Designing a minibinder against a phage ABA sandwich domain

A tyrosine on a β-strand sits near the middle of this site on a phage ABA sandwich domain-containing protein, with acidic loops to one side and helices to the other. A 94-residue minibinder lies across it, mainly using its third and fourth helices. Every structure and outcome here reflects a model's view of the interface, and none is a laboratory measurement.

Target sequence: MSDRELIRLAAKAAGVNGPQVQGFDGMVIGNERDGHIFWNPLKDNGDALRLAVDLRMEVYHGEDEGAAVYASYTNPSRAAIAYMIEYYDDINNMGDPYAATRRAIVRAAAQIGENNGN

Starting binder: MITREEVEAKAEELKRYLDADDLERLAEVLEEMGEIMRELAREGAVSPRAERIVRLAKDIVVLHEKKGKLSPLARDALDELVEAYRRRAERLPR

The two are predicted to dock like this:
Amino acid sequence: MSDRELIRLAAKAAGVNGPQVQGFDGMVIGNERDGHIFWNPLKDNGDALRLAVDLRMEVYHGEDEGAAVYASYTNPSRAAIAYMIEYYDDINNMGDPYAATRRAIVRAAAQIGENNGN
Amino acid sequence: MITREEVEAKAEELKRYLDADDLERLAEVLEEMGEIMRELAREGAVSPRAERIVRLAKDIVVLHEKKGKLSPLARDALDELVEAYRRRAERLPR
């Protein structure tokens, strides 16, 4: 699944509204009159942290798998469950634990958005 | 004592049922892996969180049983869990 589609699904889960424009993977928030804000939780630590907090995600740093991180979400009402692991050495993360953490959060959020019928 | 070969064999069993979209069998194998992770944690070989991760994976599979297939991202999560178990097995004695 492409980064563009991951961000779209994560935005769906978080209720982030805006178009995705050609040449950008993220969401564009705002309007032509007041200006635009880029939302890209794969690249921006603040966007990723807000996403994880808003969805009440749990984030763990792996002990048994070596250098890894996972993000999970369990809704007590049982509407959604999500879980993703990211390895630091994955080509998408390039050994960067912050990139792996952002990616785990986004992919877990996208899993929620993928299953959300709203 | 849980051996490397036992964990590797279970990871390959998970992969087979995942590839076959046999969600009922996949959930059964995930339950068995949860027991393996619990025993490894009792032996000090993995953290107690290992069993919790397997339980989350089983719950994801159960949520998809009525549809008969995993969503694309749920499938990715299970594929990555198989890889996680392969990596864990490598850290156990030969």

All substitutions are in the binder. Each design is made from, and compared with, the incumbent, the best design up to that point.

The first design combines Arg52His, Leu73Ile, Ala84Glu and Arg87Phe, and is predicted to reduce affinity. Arg52 has a salt bridge to target Glu58 and a hydrogen bond to target Tyr60, whereas histidine only grazes Glu58. Ile73 keeps most of leucine's contacts but misses target Leu6 and Met84. Glu84 still hydrogen-bonds to target Tyr87, while Phe87 gives up arginine's contact with that ring and its salt bridge to target Asp89. The lost charge pairs may matter, but no single substitution can be blamed. The starting binder remains the incumbent.

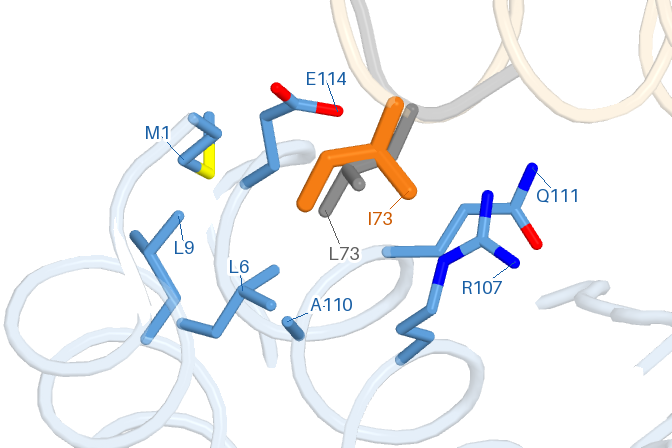
Leu73Ile near target Met1, Leu6, Ala110, Gln111 and Glu114, with the old side chain in gray, the new one in orange and target residues in blue. Each close-up shows one of several predicted models, with close polar atoms joined by dashes; the text counts only contacts that most of the models share.

Leu73Glu is flagged for a large fall in predicted affinity. Leu73, near the start of helix 4, nestles among target Met1, Leu6, Met84, Ala110, Gln111 and Glu114. With glutamate there, the model cannot place the binder reliably. A carboxylate is probably costly to bury in this largely nonpolar pocket, especially beside Glu114.

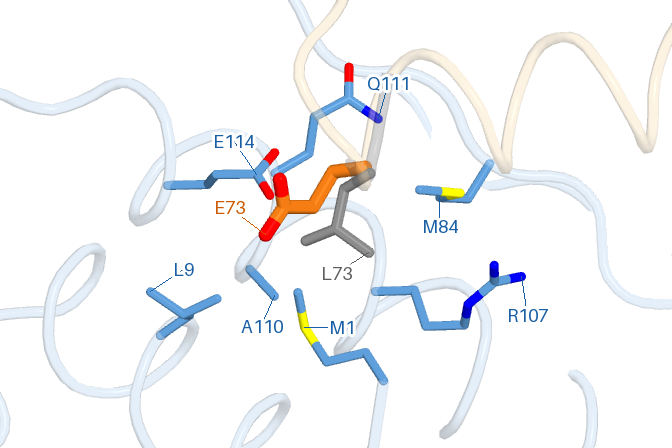
Leu73Glu laid onto the incumbent's pose, near target Met1, Met84, Ala110 and Glu114.

Ser47Arg is predicted to be neutral for binding. In the loop before helix 3, Ser47 hydrogen-bonds to target Asp64 through both side chain and backbone. Arginine replaces these bonds with a salt bridge to the same residue, apparently an even trade, and is not kept.

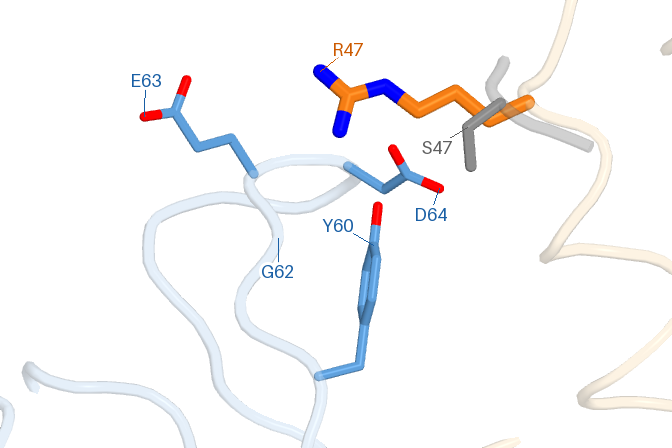
Ser47Arg beside target Tyr60, Glu63 and Asp64.

Given Ile53Val, computed binding stays level. Ile53, on helix 3, rests against target Tyr70 and Tyr83, the central tyrosine. The shorter valine reaches only Tyr70, but binder Leu56 now meets Tyr83, which may compensate. The incumbent is unchanged.

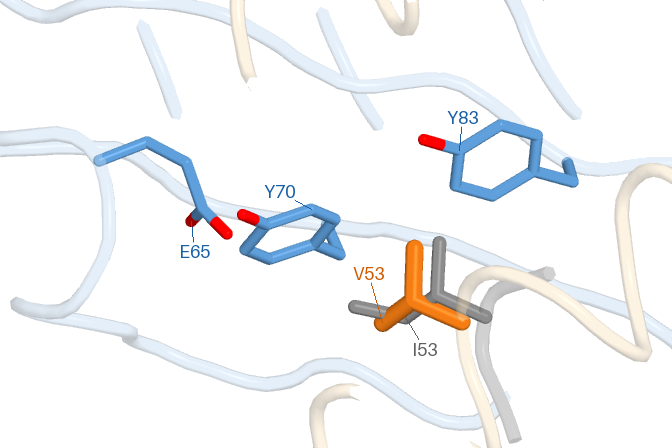
Ile53Val with target Tyr70 and Tyr83.

Modelling Leu73Arg suggests much poorer binding. No trustworthy complex emerges to replace the one in which leucine fills the target pocket. Arginine could in principle pair with target Glu114, yet it fares like glutamate, so the pocket seems to disfavor charge of either sign.

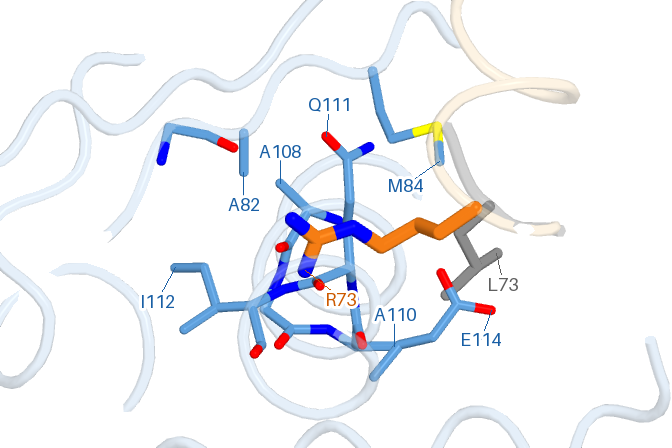
Leu73Arg laid onto the incumbent's pose, near target Met84, Ala110, Gln111 and Glu114.

The Ile53Met variant is expected to associate more readily than the incumbent. Methionine touches the same target rings as isoleucine, Tyr70 and Tyr83. Around it, binder Ala57 gains contact with Tyr83, the backbone of binder Ala77 hydrogen-bonds to that tyrosine, and binder Glu80 bonds to the backbone of target Ile85. The flexible, unbranched side chain may let both helices settle better against the strand. This design becomes the incumbent.

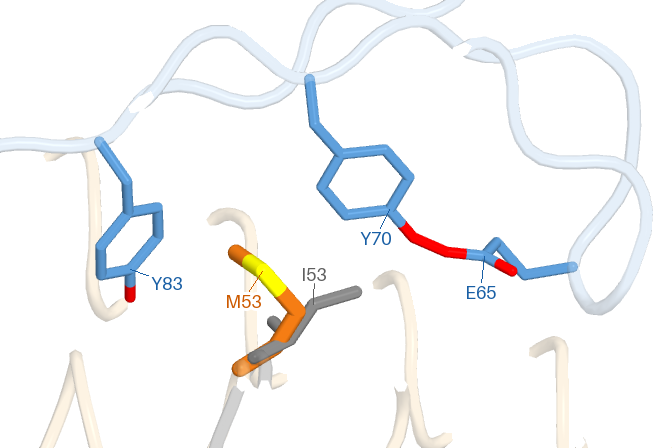
Ile53Met with target Glu65, Tyr70 and Tyr83.

The prediction for Ala77Leu is affinity-neutral. On helix 4, Ala77 lies against target Tyr83 and Met84. Leucine touches Tyr83 and target Ile85 instead, and the backbone hydrogen bond to Tyr83 disappears, as does the bond from binder Glu80 to Ile85. The added bulk seems to exchange contacts without net gain, so alanine stays.

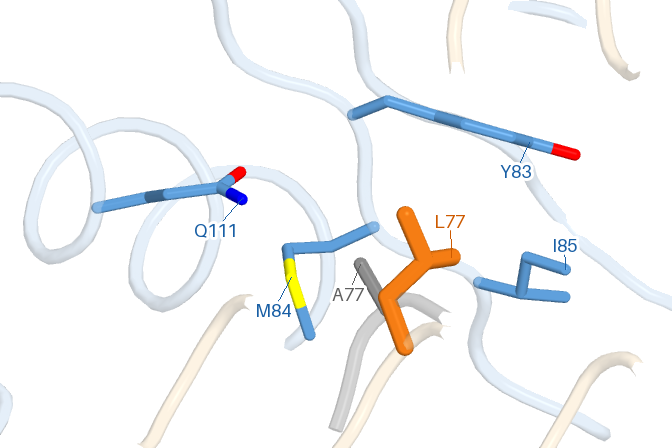
Ala77Leu against target Tyr83, Met84 and Ile85.

With Ile60Leu, predicted affinity goes up. Ile60, further along helix 3, covers target Ile81, Ala82 and Tyr83. Leucine lets go of Ala82, but binder Leu56 now reaches target Ile81 and binder Leu63 reaches target Ala79. Moving the side-chain branch away from the backbone probably suits the helix and helps this row of leucines lie along the nonpolar strand. The new incumbent carries Met53 and Leu60.

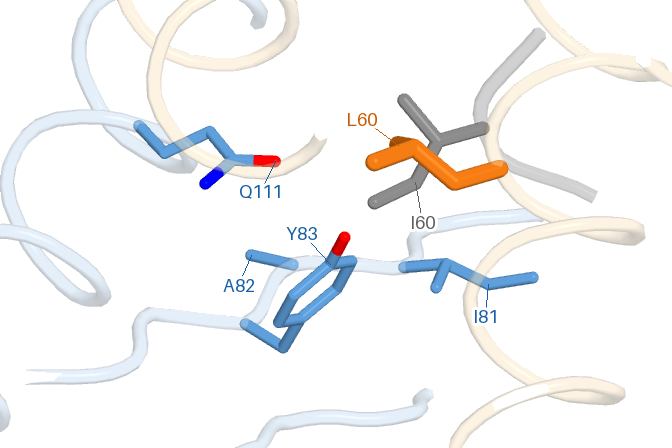
Ile60Leu over target Ile81, Ala82 and Tyr83.

Leu73Ala is predicted to be highly detrimental to binding. Where leucine fills the pocket around target Met1, Met84 and Ala110, alanine yields no dependable binding arrangement. Since alanine is uncharged and favors helices, the likely problem is the space its methyl group leaves empty.

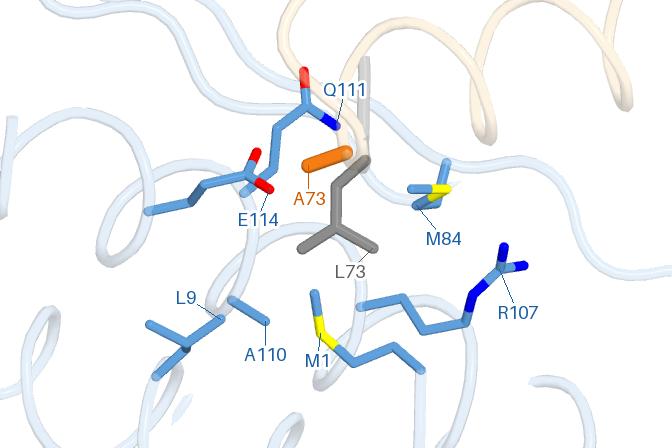
Leu73Ala laid onto the incumbent's pose, near target Met1, Met84, Ala110 and Glu114.

Modelled binding drops with Arg88Glu. Late in helix 4, Arg88 lies against target Asp64 and Glu65, forming a salt bridge to Glu65 and a hydrogen bond to target Tyr70. Glutamate makes no lasting contact, and binder Val46 and Ser47 also lose interactions with Asp64. Repulsion from this acidic loop is the natural inference, and Arg88 stays.

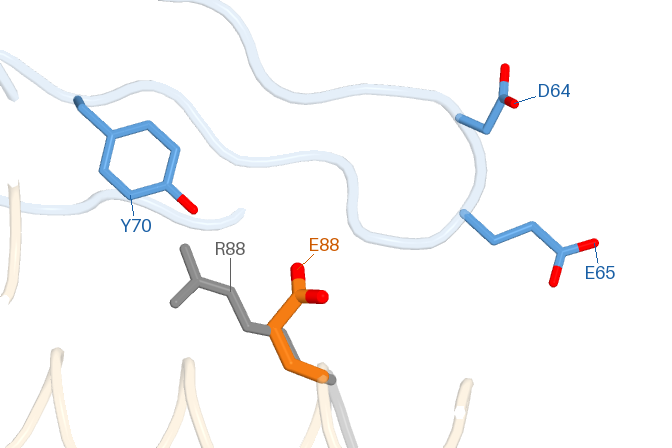
Arg88Glu facing target Asp64, Glu65 and Tyr70.

The calculation for Lys67Arg suggests unchanged binding. Lys67, on helix 3, has no consistent partner, while arginine hydrogen-bonds to target Asn115. Such a bond at the rim may gain little over bonding to water. The incumbent stands.

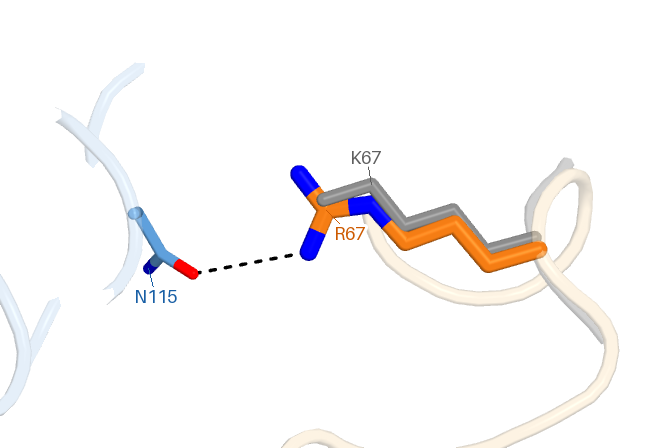
Lys67Arg and target Asn115.

The Leu56Val variant is expected to associate far less readily than the incumbent. Leu56 spans target Ile81 and Tyr83, but valine reaches only the tyrosine. Binder Leu60 also loses Tyr83, Leu63 loses target Ala79, and Leu73 loses target Met84. A shorter, β-branched residue in the middle of helix 3 appears to loosen the whole nonpolar row, and it is not adopted.

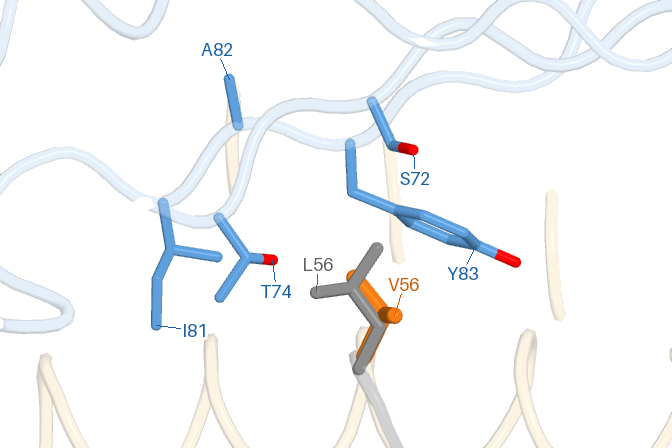
Leu56Val near target Ile81, Ala82 and Tyr83.

Leu73His is assessed as strongly affinity-reducing in the model. Histidine retains target Met1, Gln111 and Glu114 but loses leucine's contacts with Leu6, Met84 and Ala110. The nearby salt bridge from binder Asp76 to target Arg107 goes too. A flat, polar ring seems a poor stand-in for an aliphatic side chain here, and leucine is retained.

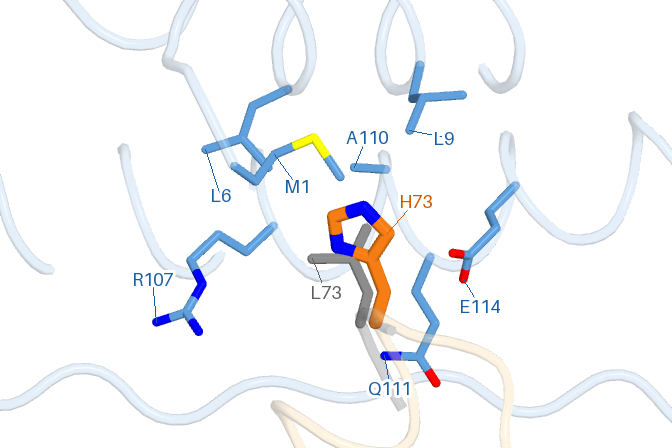
Leu73His among target Met1, Leu6, Ala110, Gln111 and Glu114.

For Leu26Ala, His64Asn, Lys67Arg and Glu80Ser together, predicted affinity goes up. Position 26, on helix 2, has no regular target contact before or after, and Asn64 gives up histidine's faint touch on target Asn115. Arg67 again bonds to Asn115, which makes no clear difference when tried alone. Ser80 keeps glutamate's hydrogen bonds to target Ile85 and Tyr87, losing both a salt bridge to target Arg107 and a close approach to the like-charged target Glu86. Binder Leu78 and Leu81 gain interactions with target Tyr83. Relief of repulsion is a plausible contributor, but Glu80Ser is not tested by itself. All four substitutions pass into the new incumbent.

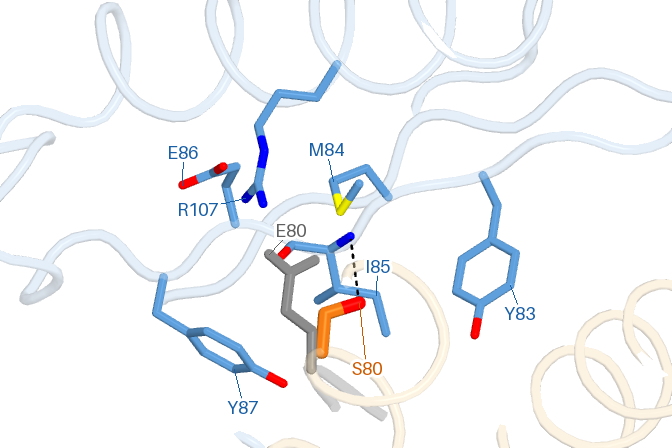
Glu80Ser beside target Ile85, Glu86, Tyr87 and Arg107.

Ala84Pro is predicted to do great harm to binding. The backbone of Ala84 hydrogen-bonds to target Tyr87, and with proline the model finds no convincing complex. Proline lacks an amide hydrogen and tends to kink helices, so it probably distorts helix 4 where it crosses the target. Alanine stays.

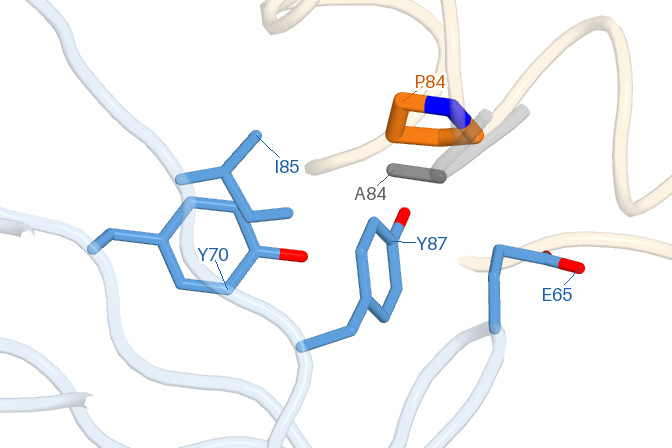
Ala84Pro with target Glu65, Tyr70, Ile85 and Tyr87.

Given Ser47Gly, Leu73Glu, Glu83Gln and Ala84Lys, computed binding drops steeply. In the incumbent, Ser47 bonds to target Glu63 and Asp64, Leu73 occupies its pocket, and Glu83 and Ala84 meet target Tyr87. The variant cannot be positioned with any certainty. Leu73Glu has this effect alone in the starting binder and could account for it here, so little is learned about the other three. None is kept.

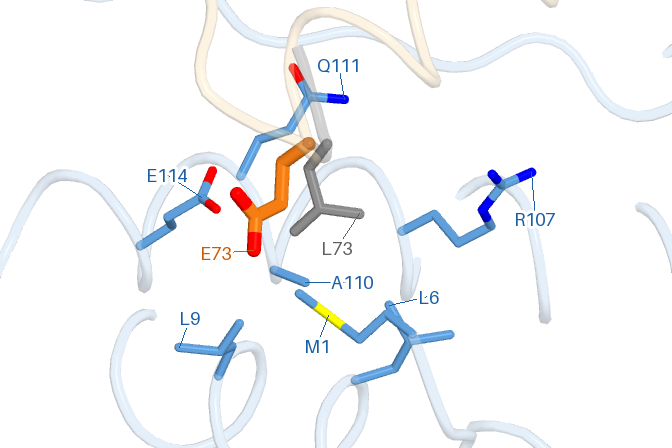
Leu73Glu laid onto the incumbent's pose, near target Met1, Leu6, Ala110 and Glu114.

Modelling Arg49Glu, Leu63Glu, Ser71Gly and Glu83Ile together suggests far poorer binding. Glu49 still touches target Tyr60 but forfeits arginine's salt bridge to target Glu58. Glu63 loses leucine's contact with target Ala79 and sets a charge against target Ile81. Gly71 lacks serine's hydrogen bond to target Glu114, while Ile83 touches target Tyr87 as glutamate does. The first three are all plausible liabilities, though their shares cannot be separated. The incumbent holds.

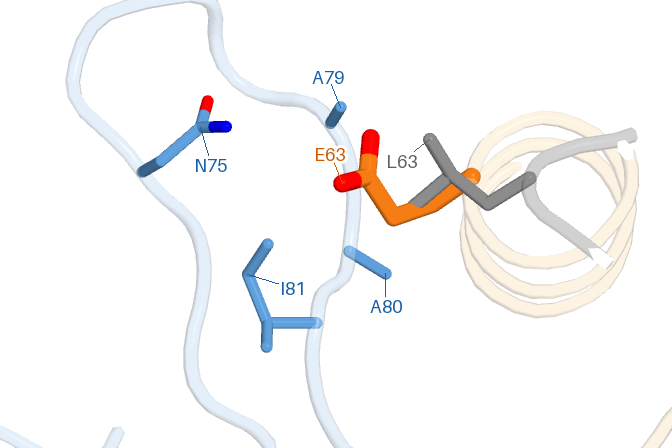
Leu63Glu near target Asn75, Ala79, Ala80 and Ile81.

The Arg52Gln variant is expected to associate about as readily as the incumbent. Arg52 forms a salt bridge with target Glu58, and glutamine makes no persistent contact. The bridge seems dispensable, perhaps because binder Arg49 also pairs with Glu58 in the incumbent. The substitution is not carried forward.

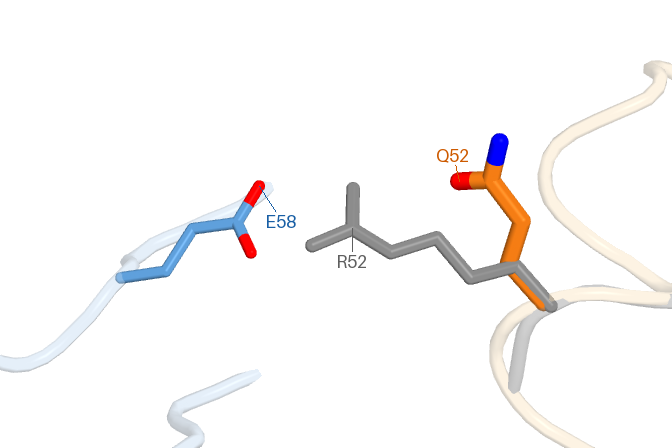
Arg52Gln and target Glu58.

The best design overall carries Leu26Ala, Ile53Met, Ile60Leu, His64Asn, Lys67Arg and Glu80Ser. It is predicted to bind far better than the starting binder, and its interface is modelled with confidence.

Final binder: MITREEVEAKAEELKRYLDADDLERAAEVLEEMGEIMRELAREGAVSPRAERMVRLAKDLVVLNEKRGKLSPLARDALDSLVEAYRRRAERLPR

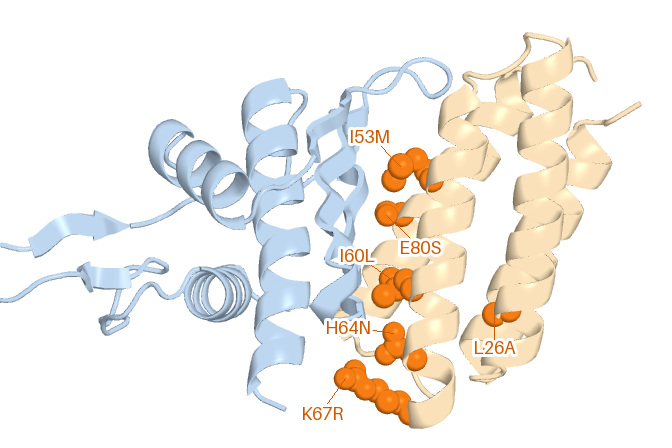
The whole final complex, with the target in pale blue, the binder in pale orange and side chains that differ from the start as orange spheres.

The predictions favor a binder that covers two nonpolar areas of this target. The pocket by target Met1, Ala110, Gln111 and Glu114 wants leucine at binder position 73, since charged, small and polar replacements all fare very badly. The strand surface around target Tyr70, Ile81 and Tyr83 favors methionine at 53 and leucine at 56 and 60, with Leu63 extending the row. At those first three positions, the β-branched residues tried do less well.

Around this core, the models favor arginine at binder position 88, facing target Asp64 and Glu65, and an unbroken helix 4 along target Ile85 and Tyr87. Serine at 80 belongs to the best design, though its own contribution is unresolved. Binder positions 47, 52, 67 and 77 tolerate the single substitutions tried, so a new contact there is no guarantee of better predicted binding. The things to avoid are charge or lost bulk at 73, a shortened side chain at 56, an acid at 88 and proline at 84.